The target is a CMP/dCMP-type deaminase domain-containing protein.

Target sequence: MADETIVLNQLDEARLARQLKWDRRFLEIAQKVADWSKDPSTKVGTIIIDRNNRLVSTGYNGFPQGVLDLPERYNDRNAKYSMIIHSELNAIIFAKRDLRGYTLYSYPLQPCDRCAGPIIQTGIKRCVAPPCPPDKDTRWQKSFQVAQTMFKEAGVRLDLIELSPKYLGGISA

Starting nanobody, numbered sequentially along the chain: EVQLVESGGGVVQPGGSLRLSCVASRIPLRYFAFAWYRQTPGNQRDWLATIYSDGSTKYADSVKGRFTVSRDNAKNTVYLQMNSLRPEDTALYYCRDMSRGYWGQGTLVTVSS

A model of the two together, with the target as the first chain:
């Protein structure tokens, strides 16, 4: 096993630092996109980035275009569940192009099990999201564990990149 | 490939203390969150504690006040200090990298009279 704490050479650490810098930038964009959601309880934003770090698509959770955003629908759990389109799915649909090899960023949550399938079928290679707080309801943990299993088996990398709670607390979720 | 190696497990009497270590390779500790879990036979791994890159911590209610997670970025090592150990704390203890979900091999803690 490693005999010291030097686990990356200088070049590899520089690559990691660059990746983290861009991942945080893109998660901040996804956070801004999330703010556009009209869901009063859970606002989720997604962006899709090509191989050259170019923004390809955005999406937030919401009712389909043309479906009225009536407050009673968002406050009725059954109506909301039936009508809402997840941010990941919206970003995929709005992209209108081949997504093979691209990276998807979602905020504040990783893709759920229902979105993992469509993401895999697009050929997206990497998903990035903040880590789920470990004290969350087991229902959320089960859905995320299923998604993680699907991603692992399909060769889609999932990276969970933390943002400071203090920093995020100064910006409305 | 990230590697996590836990150590410090052993046999201890009720009320005793142990300190577990988790040495990380191929991942700089200071950028990422790390967590401790434990597992008894036939059960899922239970989350115990998380330490975030900014040094903040969270604990499961079952261990709050008895367990302390800490880190030494220079040694690329995460620690779990376990005090006031009880027989129900007997388990295989795992360190986990929260960014990609890598697990260590586990270190066995046995608390028995």
């Amino acid at each position: 096993m490693a005999d010291e704490t030097i686990v990356l050479n200088q070049l590899d650490e520089a690559r990691l630092a660059r990746q983290l810098k861009w991942d945080r930038r893109f998660l901040e964009i996804a956070q801004k996109v999330a703010d556009w959601s009209k869901d009063p309880s859970t606002k989720v934003g997604t962006i899709i980035i090509d191989r050259n770090n170019r923004l390809v698509s955005t999406g937030y959770n919401g009712f389909p275009q043309g479906v009225l955003d009536l407050p009673e629908r968002y406050n009725d759990r059954n109506a909301k569940y039936s009508m809402i389109i997840h941010s990941e799915l919206n970003a995929i649909i709005f992209a209108k192009r081949d997504l093979r090899g691209y990276t998807l960023y979602s905020y504040p949550l990783q893709p759920c099990d229902r979105c993992a399938g469509p993401i895999i079928q697009t050929g997206i290679k990497r998903c990035v999201a903040p880590p789920c707080p470990p004290d969350k309801d087991t229902r959320w943990q089960k859905s995320f564990q299923v998604a993680q299993t699907m991603f692992k088996e399909a060769g889609v990398r999932l990276d969970l990149i933390e943002l400071s709670p203090k920093y995020l607390g100064g910006i409305s979720a | 490939e990230v590697q996590l190696v836990e150590s410090g497990g052993g046999v201890v009497q009720p009320g005793g203390s142990l300190r577990l270590s988790c040495v990380a390779s191929r991942i700089p500790l200071r950028y990422f969150a790390f967590a401790w879990y434990r597992q008894t036979p036939g059960n899922q791994r239970d989350w115990l504690a998380t330490i975030y890159s900014d040094g903040s911590t969270k604990y499961a209610d079952s261990v709050k006040g008895r367990f302390t997670v800490s880190r030494d970025n220079a040694k690329n090592t995460v620690y779990l200090q376990m005090n006031s150990l009880r027989p129900e704390d007997t388990a295989l203890y795992y360190c986990r990298d929260m960014s990609r979900g890598y697990w260590g091999q586990g270190t066995l803690v046995t608390v028995s009279s």

Every structure and binding outcome here comes from computational predictions of the complex, and none is measured.

The first trial is R100L, in the binder's CDR3. Arg100 forms a salt bridge with target Asp159, close to the like charge of target Arg157. For binding to the target, the change is predicted to be strongly detrimental. No reliable pose emerges, so the cause is uncertain, though leucine may be ill suited to this charged strand.

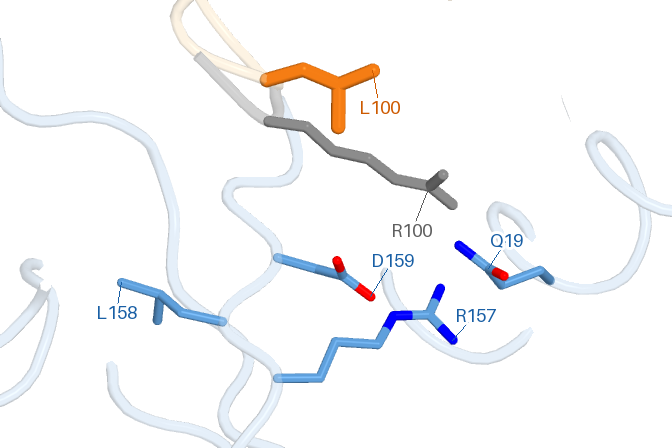
R100L near target Arg157 and Asp159, with the old side chain in gray, the new one in orange and target residues in blue. Throughout, dashed lines are the polar contacts of just the one model drawn; the text follows the consensus of the predictions, so the two can differ.

Next, R26S and I27K replace two CDR1 residues that have no steady hold on the target. What they produce is much weaker predicted binding. The complex again cannot be placed with confidence. The contacts offer no explanation, but these residues may help shape the loop.

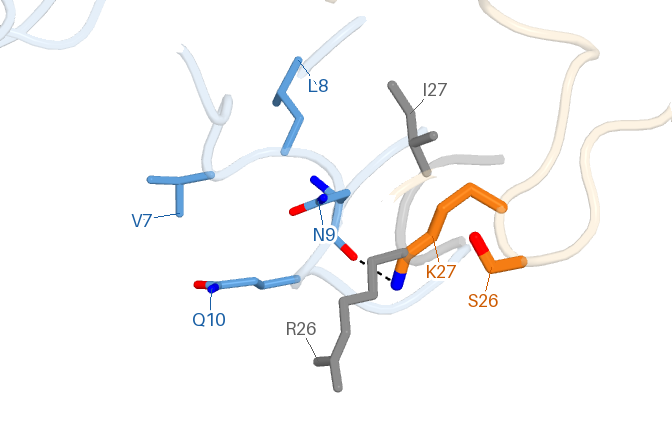
R26S and I27K near target Leu8 and Asn9.

S99V alters a CDR3 serine whose backbone hydrogen-bonds to that of target Leu160. The predicted verdict on binding is unfavorable. There is no trustworthy pose to inspect, though a branched side chain might fit poorly where the two backbones meet.

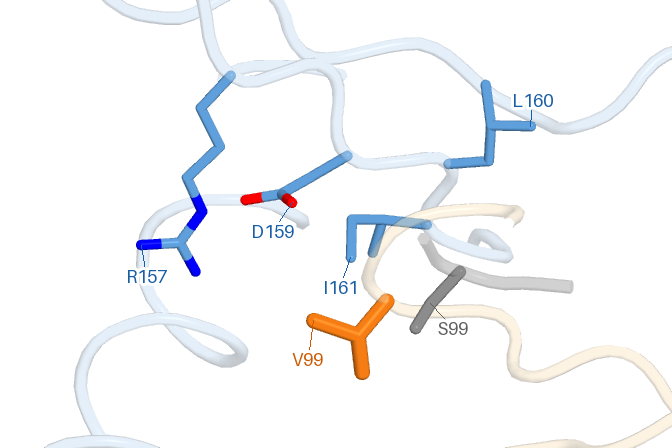
S99V beside target Asp159 and Leu160.

R96Y and R100S come together in CDR3. Arg96 makes no steady target contact, while Arg100 bridges to target Asp159. Judged against the parent sequence, the pair leaves predicted binding about the same, and it is not kept. Neither new residue engages the target consistently, but binder Met98 now meets target Pro131 and Pro134. The salt bridge therefore seems dispensable in this combination, perhaps offset by those contacts.

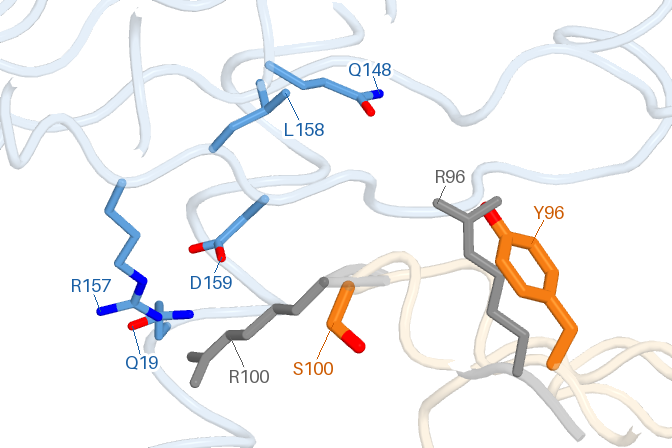
R96Y and R100S, with target Gln148, Arg157 and Asp159.

P28F changes a CDR1 proline that rests against target Leu8 and Leu16. The computed consequence for complex formation is a gain, and this becomes the parent sequence. Phe28 lies along Asp12, Glu13 and Leu16 of a target helix, although binder Phe32 loses touch with target Leu20. The broad ring probably covers more of the helix than proline can.

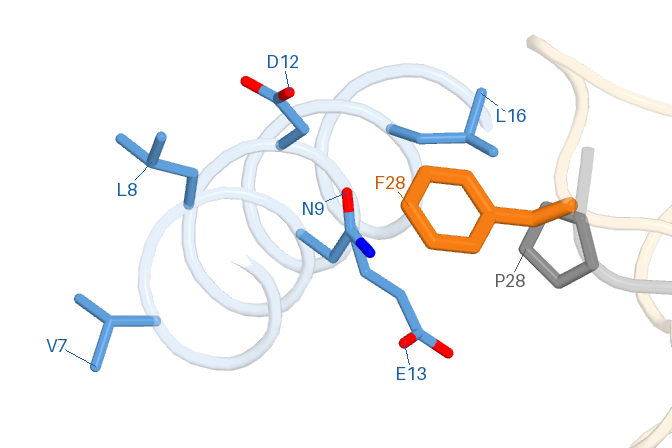
P28F with target Leu8, Asp12, Glu13 and Leu16.

The next trial combines R30K in CDR1 with G101L in CDR3. Arg30 forms a salt bridge with target Glu13, and Gly101 has no steady contact. In the prediction, the pair appears to boost binding, and both changes are carried forward. Lys30 preserves the bridge, Leu101 settles against target Gln148 and Leu160, and binder Ser99 adds a hydrogen bond to the Leu160 backbone. The extra nonpolar contact is a plausible cause, though this trial cannot separate the changes.

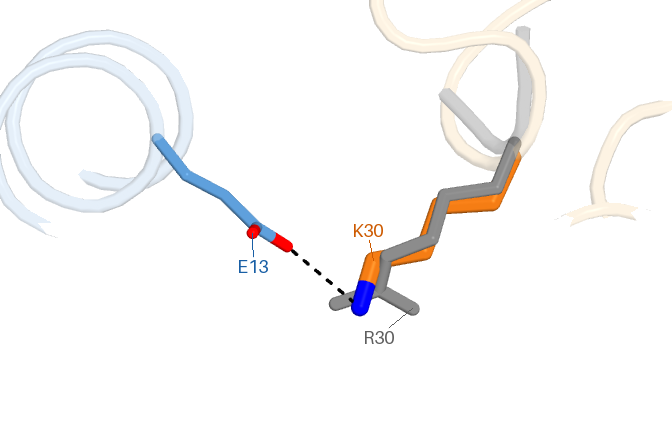
R30K beside target Glu13.

Y31D and F32Y alter neighbors in CDR1. Tyr31 hydrogen-bonds to target Glu13 and lies across Glu13, Leu16 and Leu20, while Phe32 touches Leu16. For binding, the pair is predicted to be highly detrimental. Asp31 retains only target Leu20, Tyr32 turns to target Ile161, and the binder's Phe28 and Ser99 each lose an interaction. Trading a ring for a short acid probably suits this leucine-rich, partly acidic helix poorly, but either change could contribute.

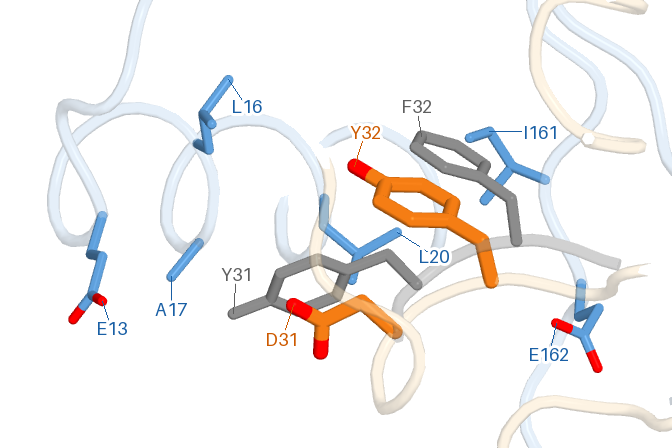
Y31D and F32Y, with target Glu13, Leu16, Leu20 and Ile161.

L101G restores the original glycine, removing the side chain that touches target Gln148 and Leu160. What it produces is weaker modelled binding. Gly101 makes no steady contact, and binder Ser99 loses its added hydrogen bond. Because this change comes alone, it supports a real role for Leu101 in the earlier predicted gain.

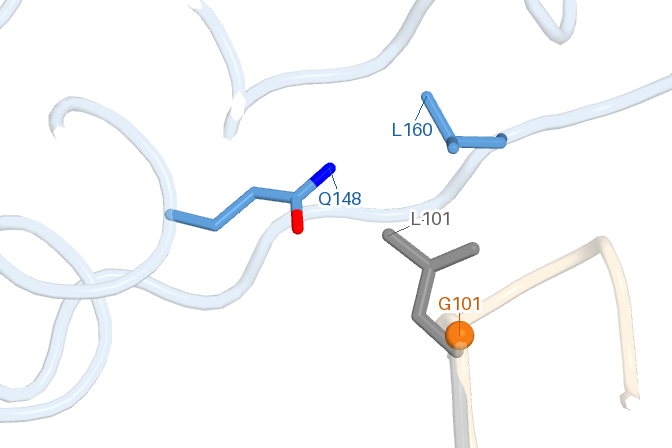
L101G beside target Gln148 and Leu160.

A33M in CDR1 and Y52R in CDR2 both involve target Glu162, which hydrogen-bonds to the Ala33 backbone and sits against Tyr52. The predicted verdict is favorable, and both join the parent sequence. Met33 keeps the backbone bond and adds packing with target Pro131 and Glu162, while Arg52 forms a salt bridge with Glu162. Binder Lys58 also reaches target Asp135, though Ser99's added bond disappears. Fuller packing and complementary charge could each help.

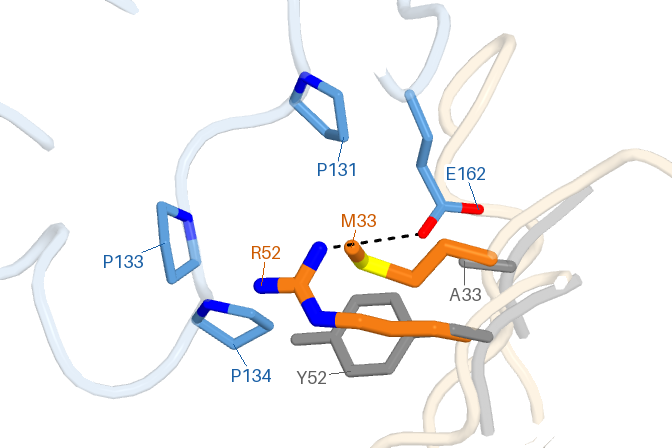
A33M and Y52R, with target Pro131 and Glu162.

T50V and S99D follow. Thr50, in CDR2, only grazes target Pro134, and Ser99 pairs with the backbone of target Leu160. Against the parent sequence, these changes confer diminished predicted binding. Val50 makes fuller contact with Pro134, and binder Phe28 reaches target Asn9. Asp99 keeps the backbone pairing and adds a hydrogen bond, but it sits close to target Asp159. Repulsion between the two acids may outweigh the additions.

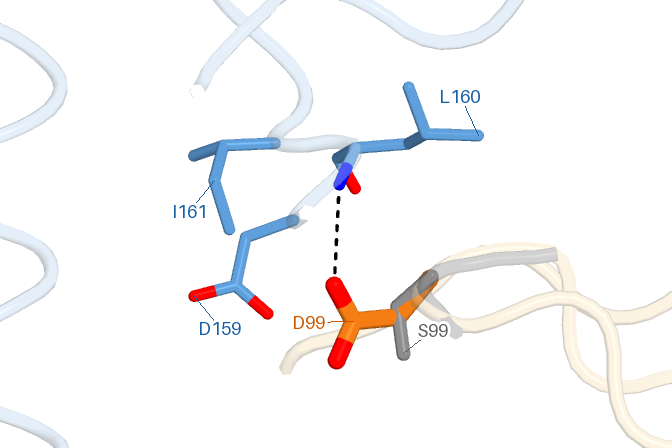
S99D beside target Asp159 and Leu160.

S99M changes that serine alone, at the same backbone pairing with target Leu160. The computed consequence is a loss of binding strength. Met99 maintains the pairing and leans against target Asp159, so lost contacts do not explain the result. Together with the valine trial, it suggests that nonpolar bulk is unwelcome here.

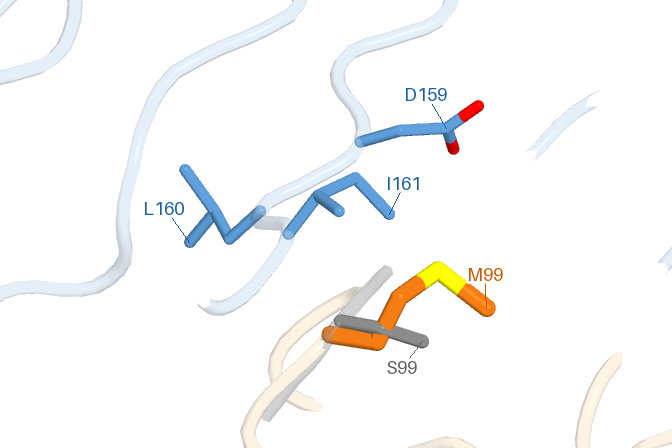
S99M with target Asp159, Leu160 and Ile161.

M33G and R52Y revisit the binder residues around target Glu162. Met33 touches both it and target Pro131, and Arg52 supplies a salt bridge. The pair appears to compromise predicted binding severely. Gly33 keeps only the backbone hydrogen bond, Tyr52 touches Glu162 without a bridge, and binder Phe32 loses target Leu20. Packing and charge pairing vanish together, and glycine may loosen the loop, so their shares remain unclear.

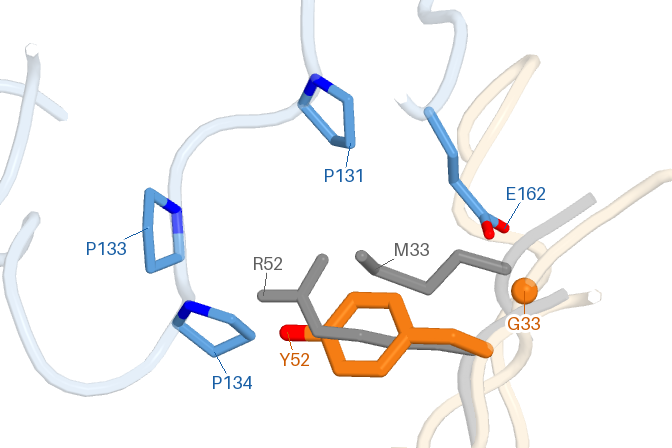
M33G and R52Y, with target Pro131 and Glu162.

F28L and F32L replace two CDR1 rings. Phe28 now touches target Leu8, Asp12, Glu13 and Leu16, and Phe32 touches Leu16 and Leu20. For binding, the pair is predicted to be detrimental. The leucine at binder position 28 keeps only target Glu13 and Leu16, while Leu32 just brushes target Glu162. Some new contacts appear nearby, but binder Tyr31 loses Leu16 and Met33 loses its backbone bond. Leucines seem too small to cover the helix as the rings do.

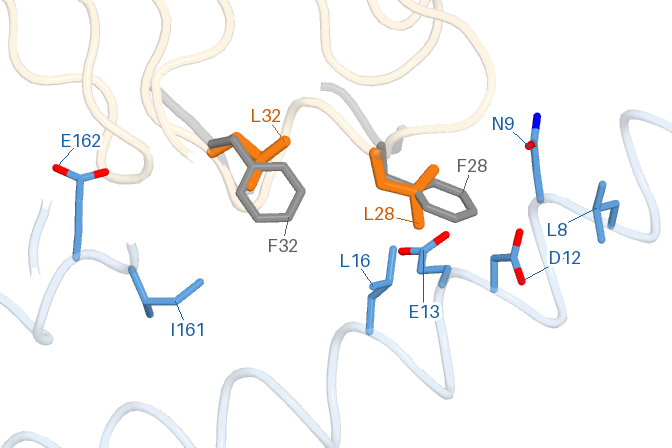
F28L and F32L, with target Leu8, Glu13, Leu16 and Glu162.

Y31G and T50K change the tyrosine spanning target Glu13, Leu16 and Leu20 and the threonine at the edge of target Pro134. What they produce is far weaker predicted binding. Lys50 rests against Pro134, but Gly31 hardly reaches target Leu20 and Arg24. Binder Met33 also loses its backbone bond, and Arg100 its salt bridge. The missing ring is a likely contributor, though the lysine may share responsibility.

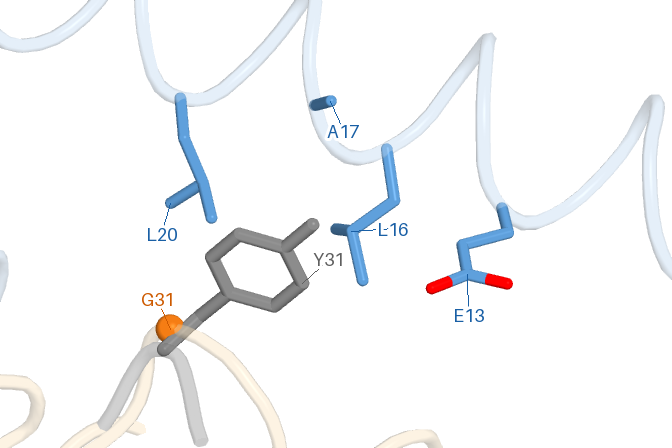
Y31G with target Glu13, Leu16 and Leu20.

In the next trial, I27F replaces a CDR1 residue that skims target Leu8, and S53T replaces a CDR2 serine that hydrogen-bonds to target Glu162 through backbone and side chain. The predicted verdict is strongly unfavorable. Thr53 keeps those bonds and Phe27 finds no steady contact, but the pose shifts. Binder Phe32 loses target Leu20, Met33 its backbone bond and Arg100 its bridge. Added bulk at either position may disturb how the loops sit.

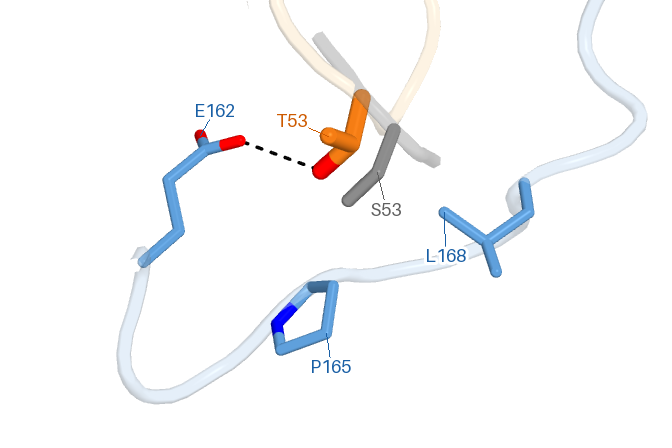
S53T beside target Glu162.

R26E and M33Y are both in CDR1, where Arg26 now touches target Ile6, and Met33 meets target Pro131 and Glu162. Judged against the parent sequence, they greatly diminish predicted binding. Glu26 has no steady contact, and Tyr33 keeps the packing but loses the backbone bond to Glu162. Binder Leu101 gains target Leu158, while Phe32 loses target Leu20 and Arg100 its bridge. The rigid ring may displace the binder, or the charge reversal may unsettle the loop.

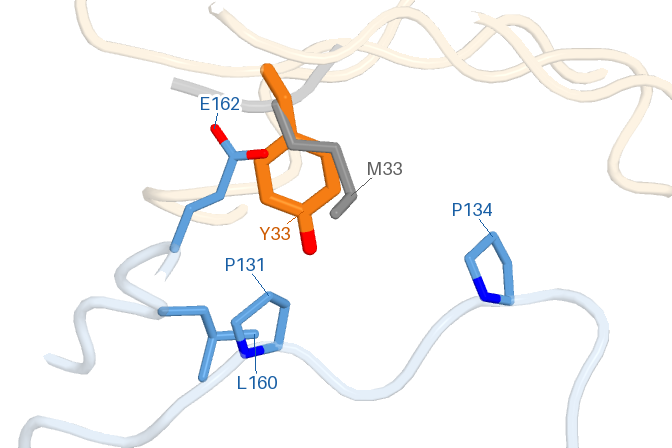
M33Y with target Pro131 and Glu162.

S99P and R100K alter the CDR3 residues that pair with the target's Leu160 backbone and Asp159 side chain. The computed consequence is a large loss in binding. Both interactions persist, as does the nearby like charge of target Arg157, so the contacts leave this unexplained. Proline's constraint on the backbone is one possibility.

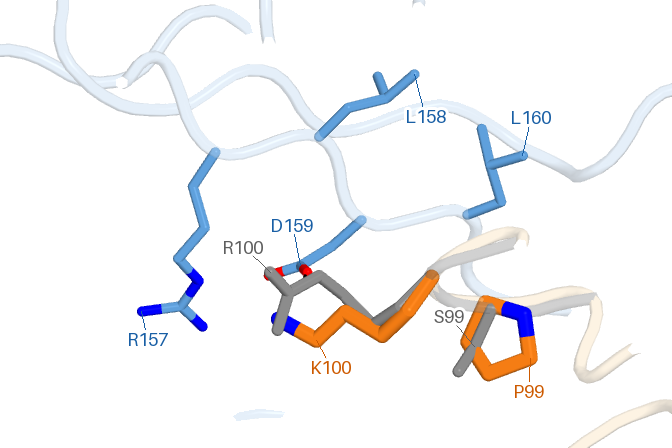
S99P and R100K along target Arg157, Asp159 and Leu160.

Y31N changes only the tyrosine that hydrogen-bonds to target Glu13 and covers Leu16 and Leu20. In the prediction, it appears to compromise binding. Asn31 touches just Leu20. Since a neutral replacement also fares worse, lost reach and ring surface offer a reason that fits aspartate, glycine and asparagine alike.

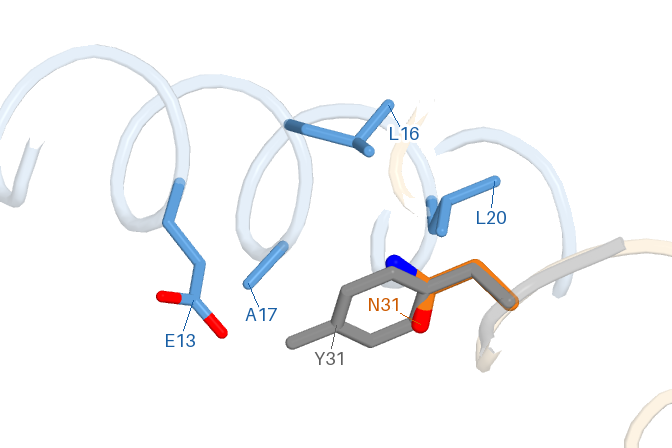
Y31N with target Glu13, Leu16 and Leu20.

The best design overall carries P28F, R30K, A33M, Y52R and G101L. Its interface is modelled with confidence, and it is predicted to bind far better than the starting nanobody.

Final sequence: EVQLVESGGGVVQPGGSLRLSCVASRIFLKYFMFAWYRQTPGNQRDWLATIRSDGSTKYADSVKGRFTVSRDNAKNTVYLQMNSLRPEDTALYYCRDMSRLYWGQGTLVTVSS

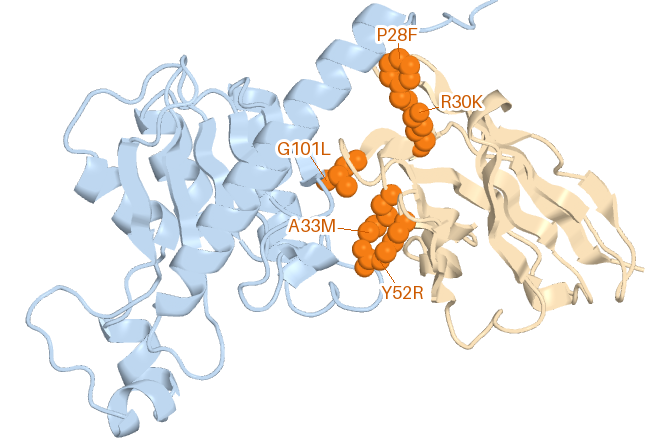
The final complex, with the target in pale blue, the binder in pale orange and side chains that differ from the start as orange spheres.

Against this target, the predictions favor aromatic side chains over the helix bearing Glu13, Leu16 and Leu20. Binder Phe28 and Tyr31 have the clearest support, with Phe32 alongside and a positive residue at position 30 facing target Glu13. Around target Glu162, they favor the combination of flexible, nonpolar Met33 and positive Arg52, with Ser53 supplying hydrogen bonds. Along the strand containing target Leu160, they favor a small serine at binder position 99 for backbone pairing and a leucine at 101 for packing. Binder Arg100 bridges to target Asp159, though one variant does about as well without it.

The predictions argue against shrinking the CDR1 rings, stripping the side chain from binder position 101, or putting bulk, an acid or proline at 99. They also advise caution at binder positions 26 and 27, where every paired change does much worse despite how little those residues touch the target.